User: My target is a DUF3847 domain-containing protein from Eubacteriales: MDRSHAQGQETRKRNEQARRELREQERAEREAQITTLRQIRQNPKSSPGEKLRAVELLLELEKQGYFYL

My starting design is an antibody Fv: VH: EVQLVQSGAEVKKPGESLKISCKGSGYLFEVPFIGWVRQMPGKGLEWMGDIFLFLDRTTYSEKFKVQVTISADKSISTAYLQWSSLKASDTAMYYCARAWVKPKDLRRSYMDYWGQGTLVTVSS VL: DIVMTQTPLSLSVTPGQPASISCRSSQSLVDSDGDTQLHWYLQKPGQSPQLLIYKASNRFSGVPDRFSGSGSGTDFTLKISRVEAEDVGVYYCSQTLGSSVTFGQGTKVEIK

Here is the predicted structure of the unmutated complex.
Amino acid sequence: MDRSHAQGQETRKRNEQARRELREQERAEREAQITTLRQIRQNPKSSPGEKLRAVELLLELEKQGYFYL
Amino acid sequence: EVQLVQSGAEVKKPGESLKISCKGSGYLFEVPFIGWVRQMPGKGLEWMGDIFLFLDRTTYSEKFKVQVTISADKSISTAYLQWSSLKASDTAMYYCARAWVKPKDLRRSYMDYWGQGTLVTVSS
Amino acid sequence: DIVMTQTPLSLSVTPGQPASISCRSSQSLVDSDGDTQLHWYLQKPGQSPQLLIYKASNRFSGVPDRFSGSGSGTDFTLKISRVEAEDVGVYYCSQTLGSSVTFGQGTKVEIK
């Protein structure tokens, strides 16, 4: 395998790593938002309207495949 | 990644209307606040107000509450800042920023991501 | 509105030396959960503000550990243990306890 092919493989590896890291950052952000919504839903001080809104958004995320119950 | 992308620079005359935008991506737009911050040339930061997208509730700084309107279109993940009649003193940089919500009381907290800014120049 | 007062308004610092910025609020910033709603931002020349420290002492993601925040109640300090060239800009404290958000006047940090 010549140097040109080896350099091309190394570039592809770096691009794949960057994409995986971006996906991990996006997952962490999504998990923080899900956590926030669950905390609003579970808080006794939340109004029924606030709890309903949190449930609506959690169901939206579930339908998009971001998590399962 | 979380991004807030603002509309481009504007050059306007006094008395004209203007609506500038802030589009969020990389997060669920409807959960946190979007705030607007003014910076006049050579000056510090001034919070103008925000919109709590979770409840579609707006709050204004007393200084700005009759001067601007804050709104959003959740279907395109975009918040807006709007003037009905610009003045020369509105010449400034305008930033949008995302603020976290405290789940226990639904109040805003720190602003963790900021837009790039929209320069508005109002001159005769 | 809660008034935020920064001192000094300007610093000129030799590279590698420490810097300290003070912020004082007109009332306690401790919320009902016991959290302190005081935050620090840096605006580098020609850039948007960026979050450095939230809730008095927590470093935001990607912020170097030479930045630290301390204080309680009404008196707060941002420290930079060894100032680097990329730390140049205007530092703002801000409170989110009240119904309105307010900022300090800013502290301009320059390299001499």

How does it sit on the target?

Reply: The heavy chain lies against a mostly helical surface. Numbering sequentially along each chain, heavy Phe54 rests among target Leu37, Ile40, Ala54 and Leu57, while heavy Glu30 and Arg98 form salt bridges with target Arg53 and Glu29, respectively. All structures and outcomes here are computed predictions, untested by experiment.

User: What does heavy E30I do?

Reply: Heavy Glu30 pairs with target Arg53 and leans on Leu57. The swap is predicted to weaken binding. No reliable pose emerges, but isoleucine cannot form a salt bridge, which is the likely cost.

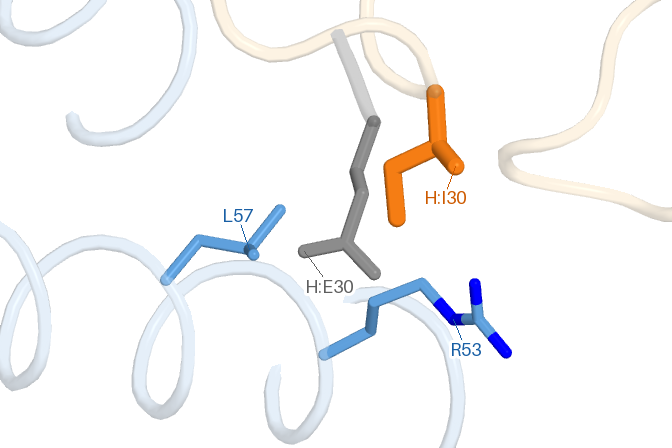
Heavy E30I beside target Arg53 and Leu57, with the old side chain gray, the new one orange and target residues blue. Dashes in these pictures mark polar contacts in a single prediction; the description keeps to bonds found in a majority of the models.

User: What about heavy V31S with heavy K104R?

Reply: Heavy Val31 touches target Leu37, and heavy Lys104 has a backbone hydrogen bond with target Asn43. Together the swaps are predicted to weaken binding, and the variant's placement is uncertain. Serine may give up a nonpolar contact, though neither swap is isolated.

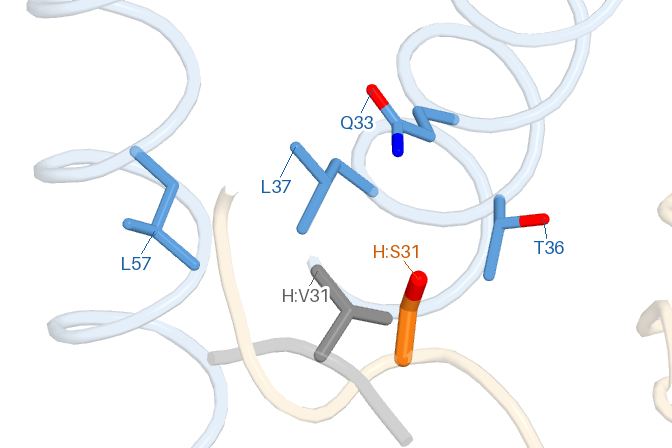
Heavy V31S with target Gln33, Thr36, Leu37 and Leu57.

User: And heavy K104P?

Reply: This again changes the residue bonded to target Asn43, and weaker binding is predicted. There is no dependable structure to inspect, but proline restricts the backbone and lacks an amide hydrogen, so it may disturb that bond.

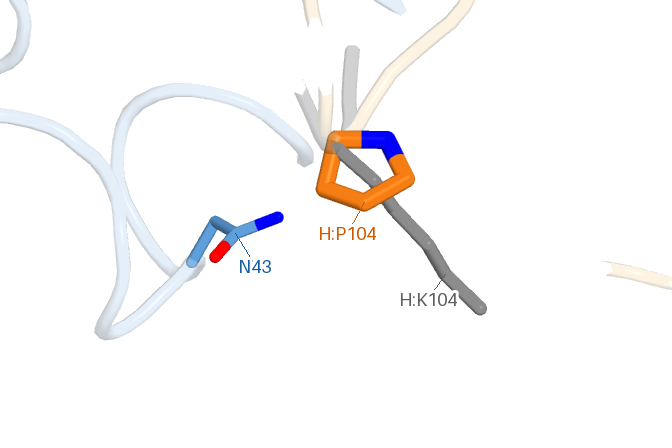
Heavy K104P near target Asn43.

User: How does heavy P32Y fare?

Reply: Heavy Pro32, in CDR-H1, only grazes target Gln33. Tyrosine here is predicted to weaken binding. The pose is unresolved; perhaps the loop needs proline's rigidity or has no room for a large ring.

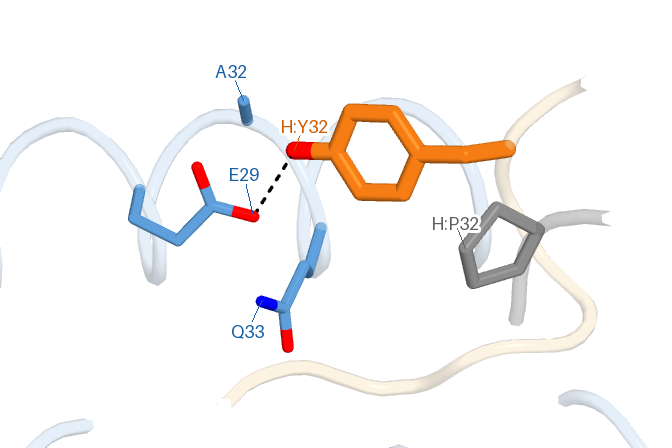
Heavy P32Y with target Glu29, Ala32 and Gln33.

User: What if heavy D56S is combined with light F60Y?

Reply: Neither original residue, in CDR-H2 and CDR-L2, keeps contact with the target. Predicted binding is about the same. The replacements make no lasting contact either, and the parent sequence stays as it is.

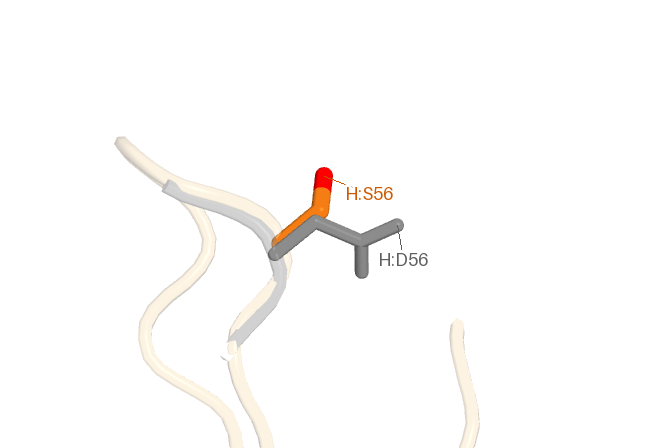
Heavy D56S, with no target residue close enough to draw.

User: What happens with heavy F54W plus heavy R98Y?

Reply: Heavy Phe54, in CDR-H2, nestles against target Leu37, Ile40, Glu50, Arg53, Ala54 and Leu57, with a backbone hydrogen bond to Arg53. Heavy Arg98, in CDR-H3, pairs with target Glu29. The combination is predicted to weaken binding and yields no trustworthy pose. Tryptophan may crowd a snug site, and tyrosine removes a positive charge, so either could be responsible.

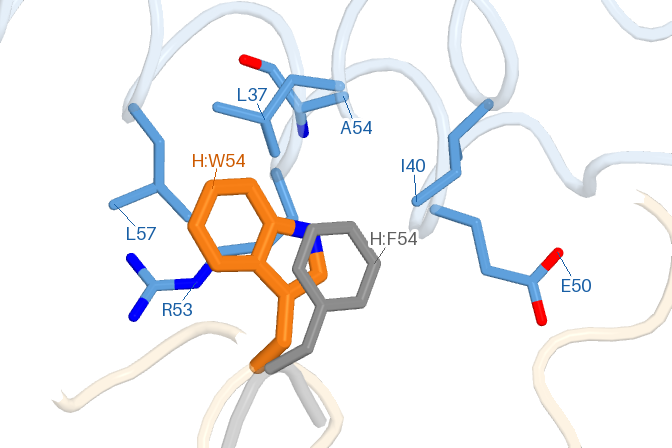
Heavy F54W, laid onto the earlier design's pose, among target Leu37, Ile40, Glu50, Arg53, Ala54 and Leu57.

User: And heavy G26P with heavy P103E?

Reply: Heavy Gly26 brushes target Glu29, while heavy Pro103 lies against target Thr36 and Gln39. These swaps are predicted to weaken binding, leaving the new contacts unclear. Both alter backbone freedom, so a change in CDR-H1 or CDR-H3 shape is plausible.

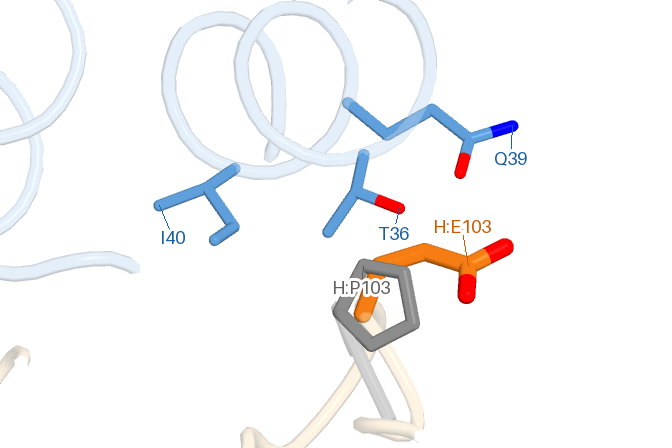
Heavy P103E with target Thr36, Gln39 and Ile40.

User: What does light V30L do?

Reply: Light Val30, in CDR-L1, has no persistent target contact. The swap leaves predicted binding essentially unchanged, probably because leucine does not engage the target either. It is not kept.

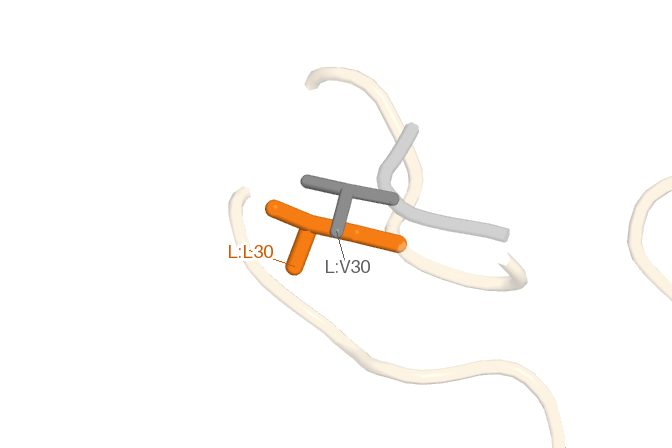
Light V30L, with no target residue within drawing range.

User: How about heavy L28H?

Reply: Heavy Leu28 sits against target Leu57 and Leu61 and has a backbone hydrogen bond with Gln33. Histidine is predicted to weaken binding. The variant cannot be placed with confidence, but a polar ring probably suits those leucines less well.

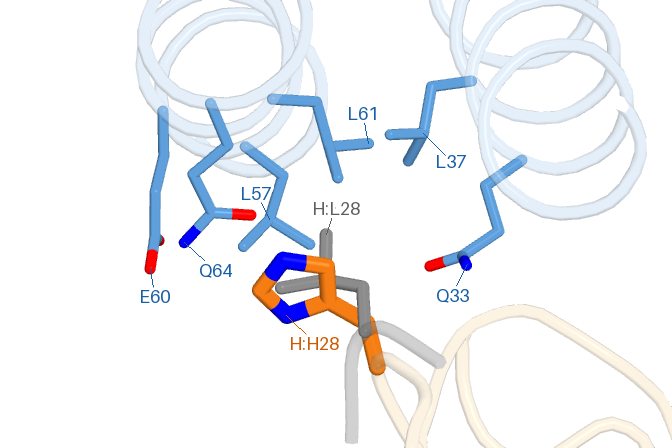
Heavy L28H with target Gln33, Leu57, Leu61 and their neighbours.

User: And heavy W100I?

Reply: Heavy Trp100, in CDR-H3, rests on target Gln33. The swap is predicted to strengthen binding, and this variant becomes the parent sequence. Heavy Ile100 has no stable target contact, so contacts do not explain the gain. A smaller side chain might let the loop settle more easily.

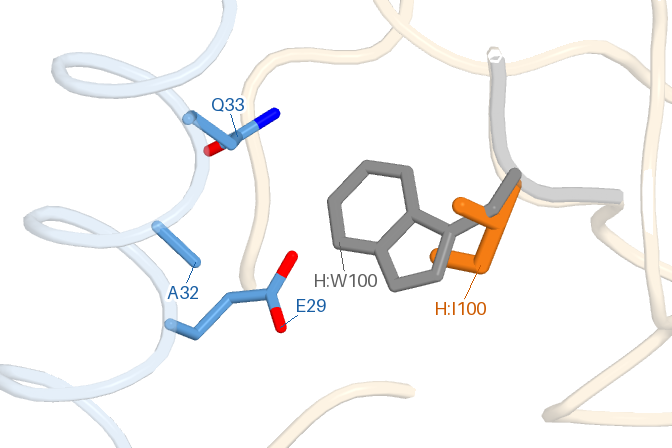
Heavy W100I with target Glu29, Ala32 and Gln33.

User: What does heavy R98H do?

Reply: Heavy Arg98 still forms its salt bridge with target Glu29. Replacing it is predicted to weaken binding. Histidine touches and hydrogen bonds to that glutamate, but is mostly neutral, so the missing charge probably matters. Elsewhere, heavy Leu28 and Val31 gain contact with target Gln33, while heavy Lys104 loses its bond to target Asn43 and heavy Leu106 leaves target Glu50.

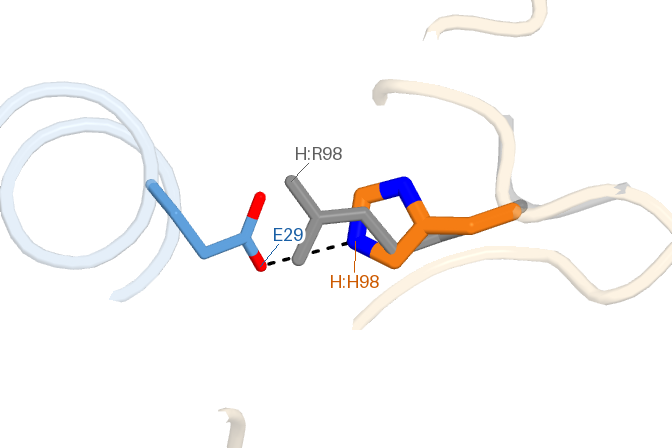
Heavy R98H beside target Glu29, with the old binder laid onto the new pose.

User: What about heavy S109D?

Reply: Heavy Ser109, in CDR-H3, makes no sustained contact with the target. Aspartate is predicted to strengthen binding and joins W100I in the parent sequence. It makes no sustained contact either, but heavy Pro103 gains contact with target Thr36, and heavy Glu30 no longer sits near the like charge of target Glu60. The benefit may therefore be indirect.

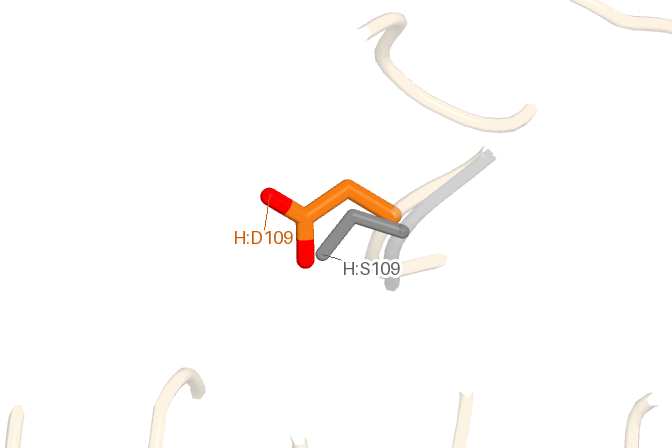
Heavy S109D, with no target residue near enough to show.

User: How does heavy R98Y fare with heavy D112K?

Reply: Heavy Arg98 pairs with target Glu29, while heavy Asp112 has no regular target partner. This combination is predicted to strengthen binding, so both swaps enter the parent sequence. Heavy Lys112 now supplies the salt bridge to target Glu29, and heavy Tyr98 and Tyr113 press against that glutamate and hydrogen bond to it. Heavy Val2 gains contact with target Glu26, though heavy Tyr27 eases away from target Glu29 and heavy Pro103 from target Thr36.

The arginine seems replaceable when another residue provides the charge, compensation that both earlier variants at this position lack. Still, neither swap can be credited alone.

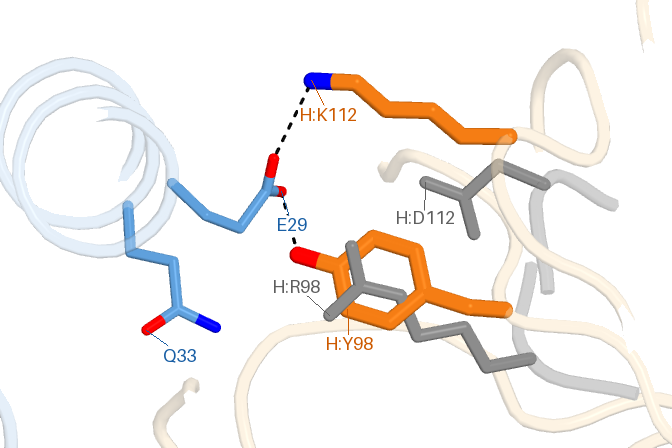
Heavy R98Y and D112K with target Glu29 and Gln33.

User: And heavy Y27H?

Reply: Heavy Tyr27 now only skims target Glu29, Arg30 and Gln33. The swap is predicted to weaken binding. Histidine instead meets target Leu61 and Tyr66 and hydrogen bonds to Gln64, and heavy Tyr98 gains a bond to target Gln33. However, heavy Leu28 loses target Leu57 and heavy Val2 loses target Glu26, which may outweigh those additions.

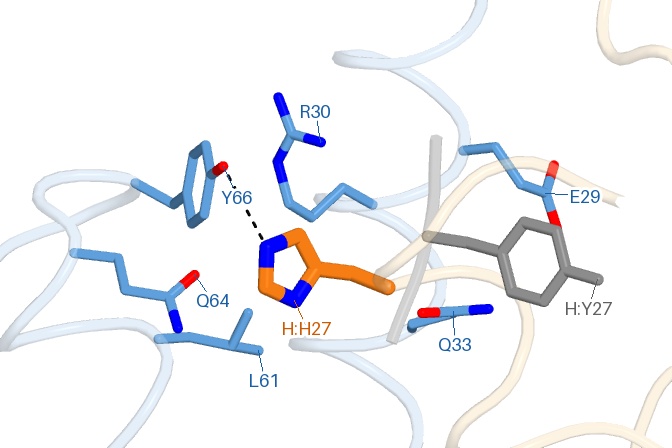
Heavy Y27H with target Glu29, Arg30, Gln33, Leu61, Gln64 and Tyr66.

User: What does heavy L106F do?

Reply: Heavy Leu106, in CDR-H3, lies against target Ile40 and Glu50. Phenylalanine is predicted to weaken binding. It keeps the same partners, but heavy Phe54 loses its backbone hydrogen bond with target Arg53, suggesting that the extra bulk disturbs the neighbouring fit.

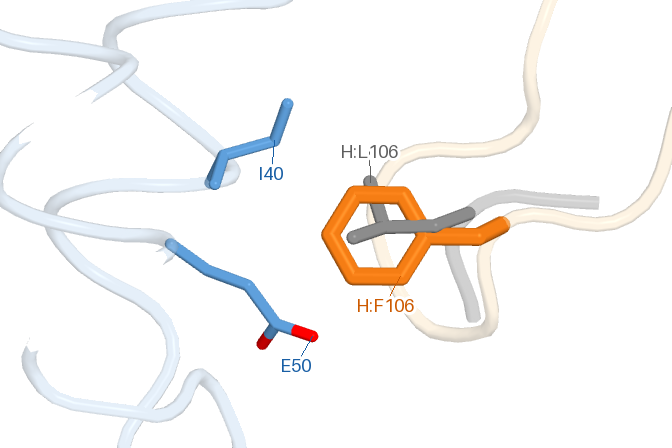
Heavy L106F with target Ile40 and Glu50.

User: Which design comes out best, and what does this target want?

Reply: The best carries heavy R98Y, W100I, S109D and D112K: VH: EVQLVQSGAEVKKPGESLKISCKGSGYLFEVPFIGWVRQMPGKGLEWMGDIFLFLDRTTYSEKFKVQVTISADKSISTAYLQWSSLKASDTAMYYCAYAIVKPKDLRRDYMKYWGQGTLVTVSS VL: DIVMTQTPLSLSVTPGQPASISCRSSQSLVDSDGDTQLHWYLQKPGQSPQLLIYKASNRFSGVPDRFSGSGSGTDFTLKISRVEAEDVGVYYCSQTLGSSVTFGQGTKVEIK

It is predicted to bind far more strongly than the start, with moderate confidence in the modelled interface.

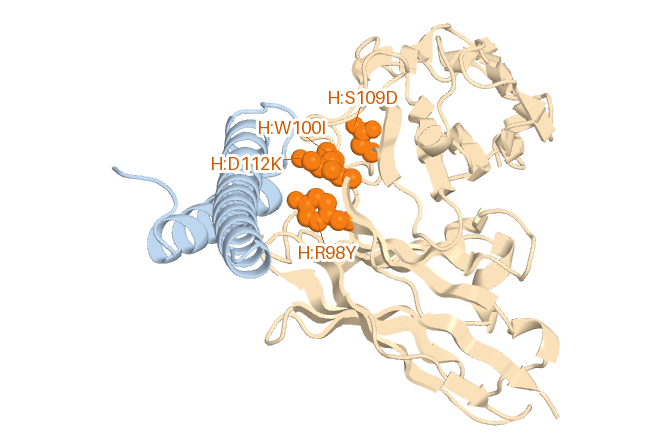
The final complex, with the target pale blue, the binder pale orange and side chains that differ from the start as orange spheres.

The predictions favor nonpolar side chains at heavy Leu28, Val31, Phe54 and Leu106, covering target Leu37, Ile40, Leu57 and Leu61. Around that patch they favor complementary charges: heavy Glu30 for target Arg53, and heavy Lys112 for target Glu29, supported by hydrogen bonds from heavy Tyr98 and Tyr113. They also prefer heavy Ile100 and Asp109, apparently for indirect reasons, and keeping heavy Lys104 with its backbone bond to target Asn43.

They argue against polar or bulkier replacements on the nonpolar patch, removing a salt bridge without supplying another, and adding or removing prolines in the contacting loops.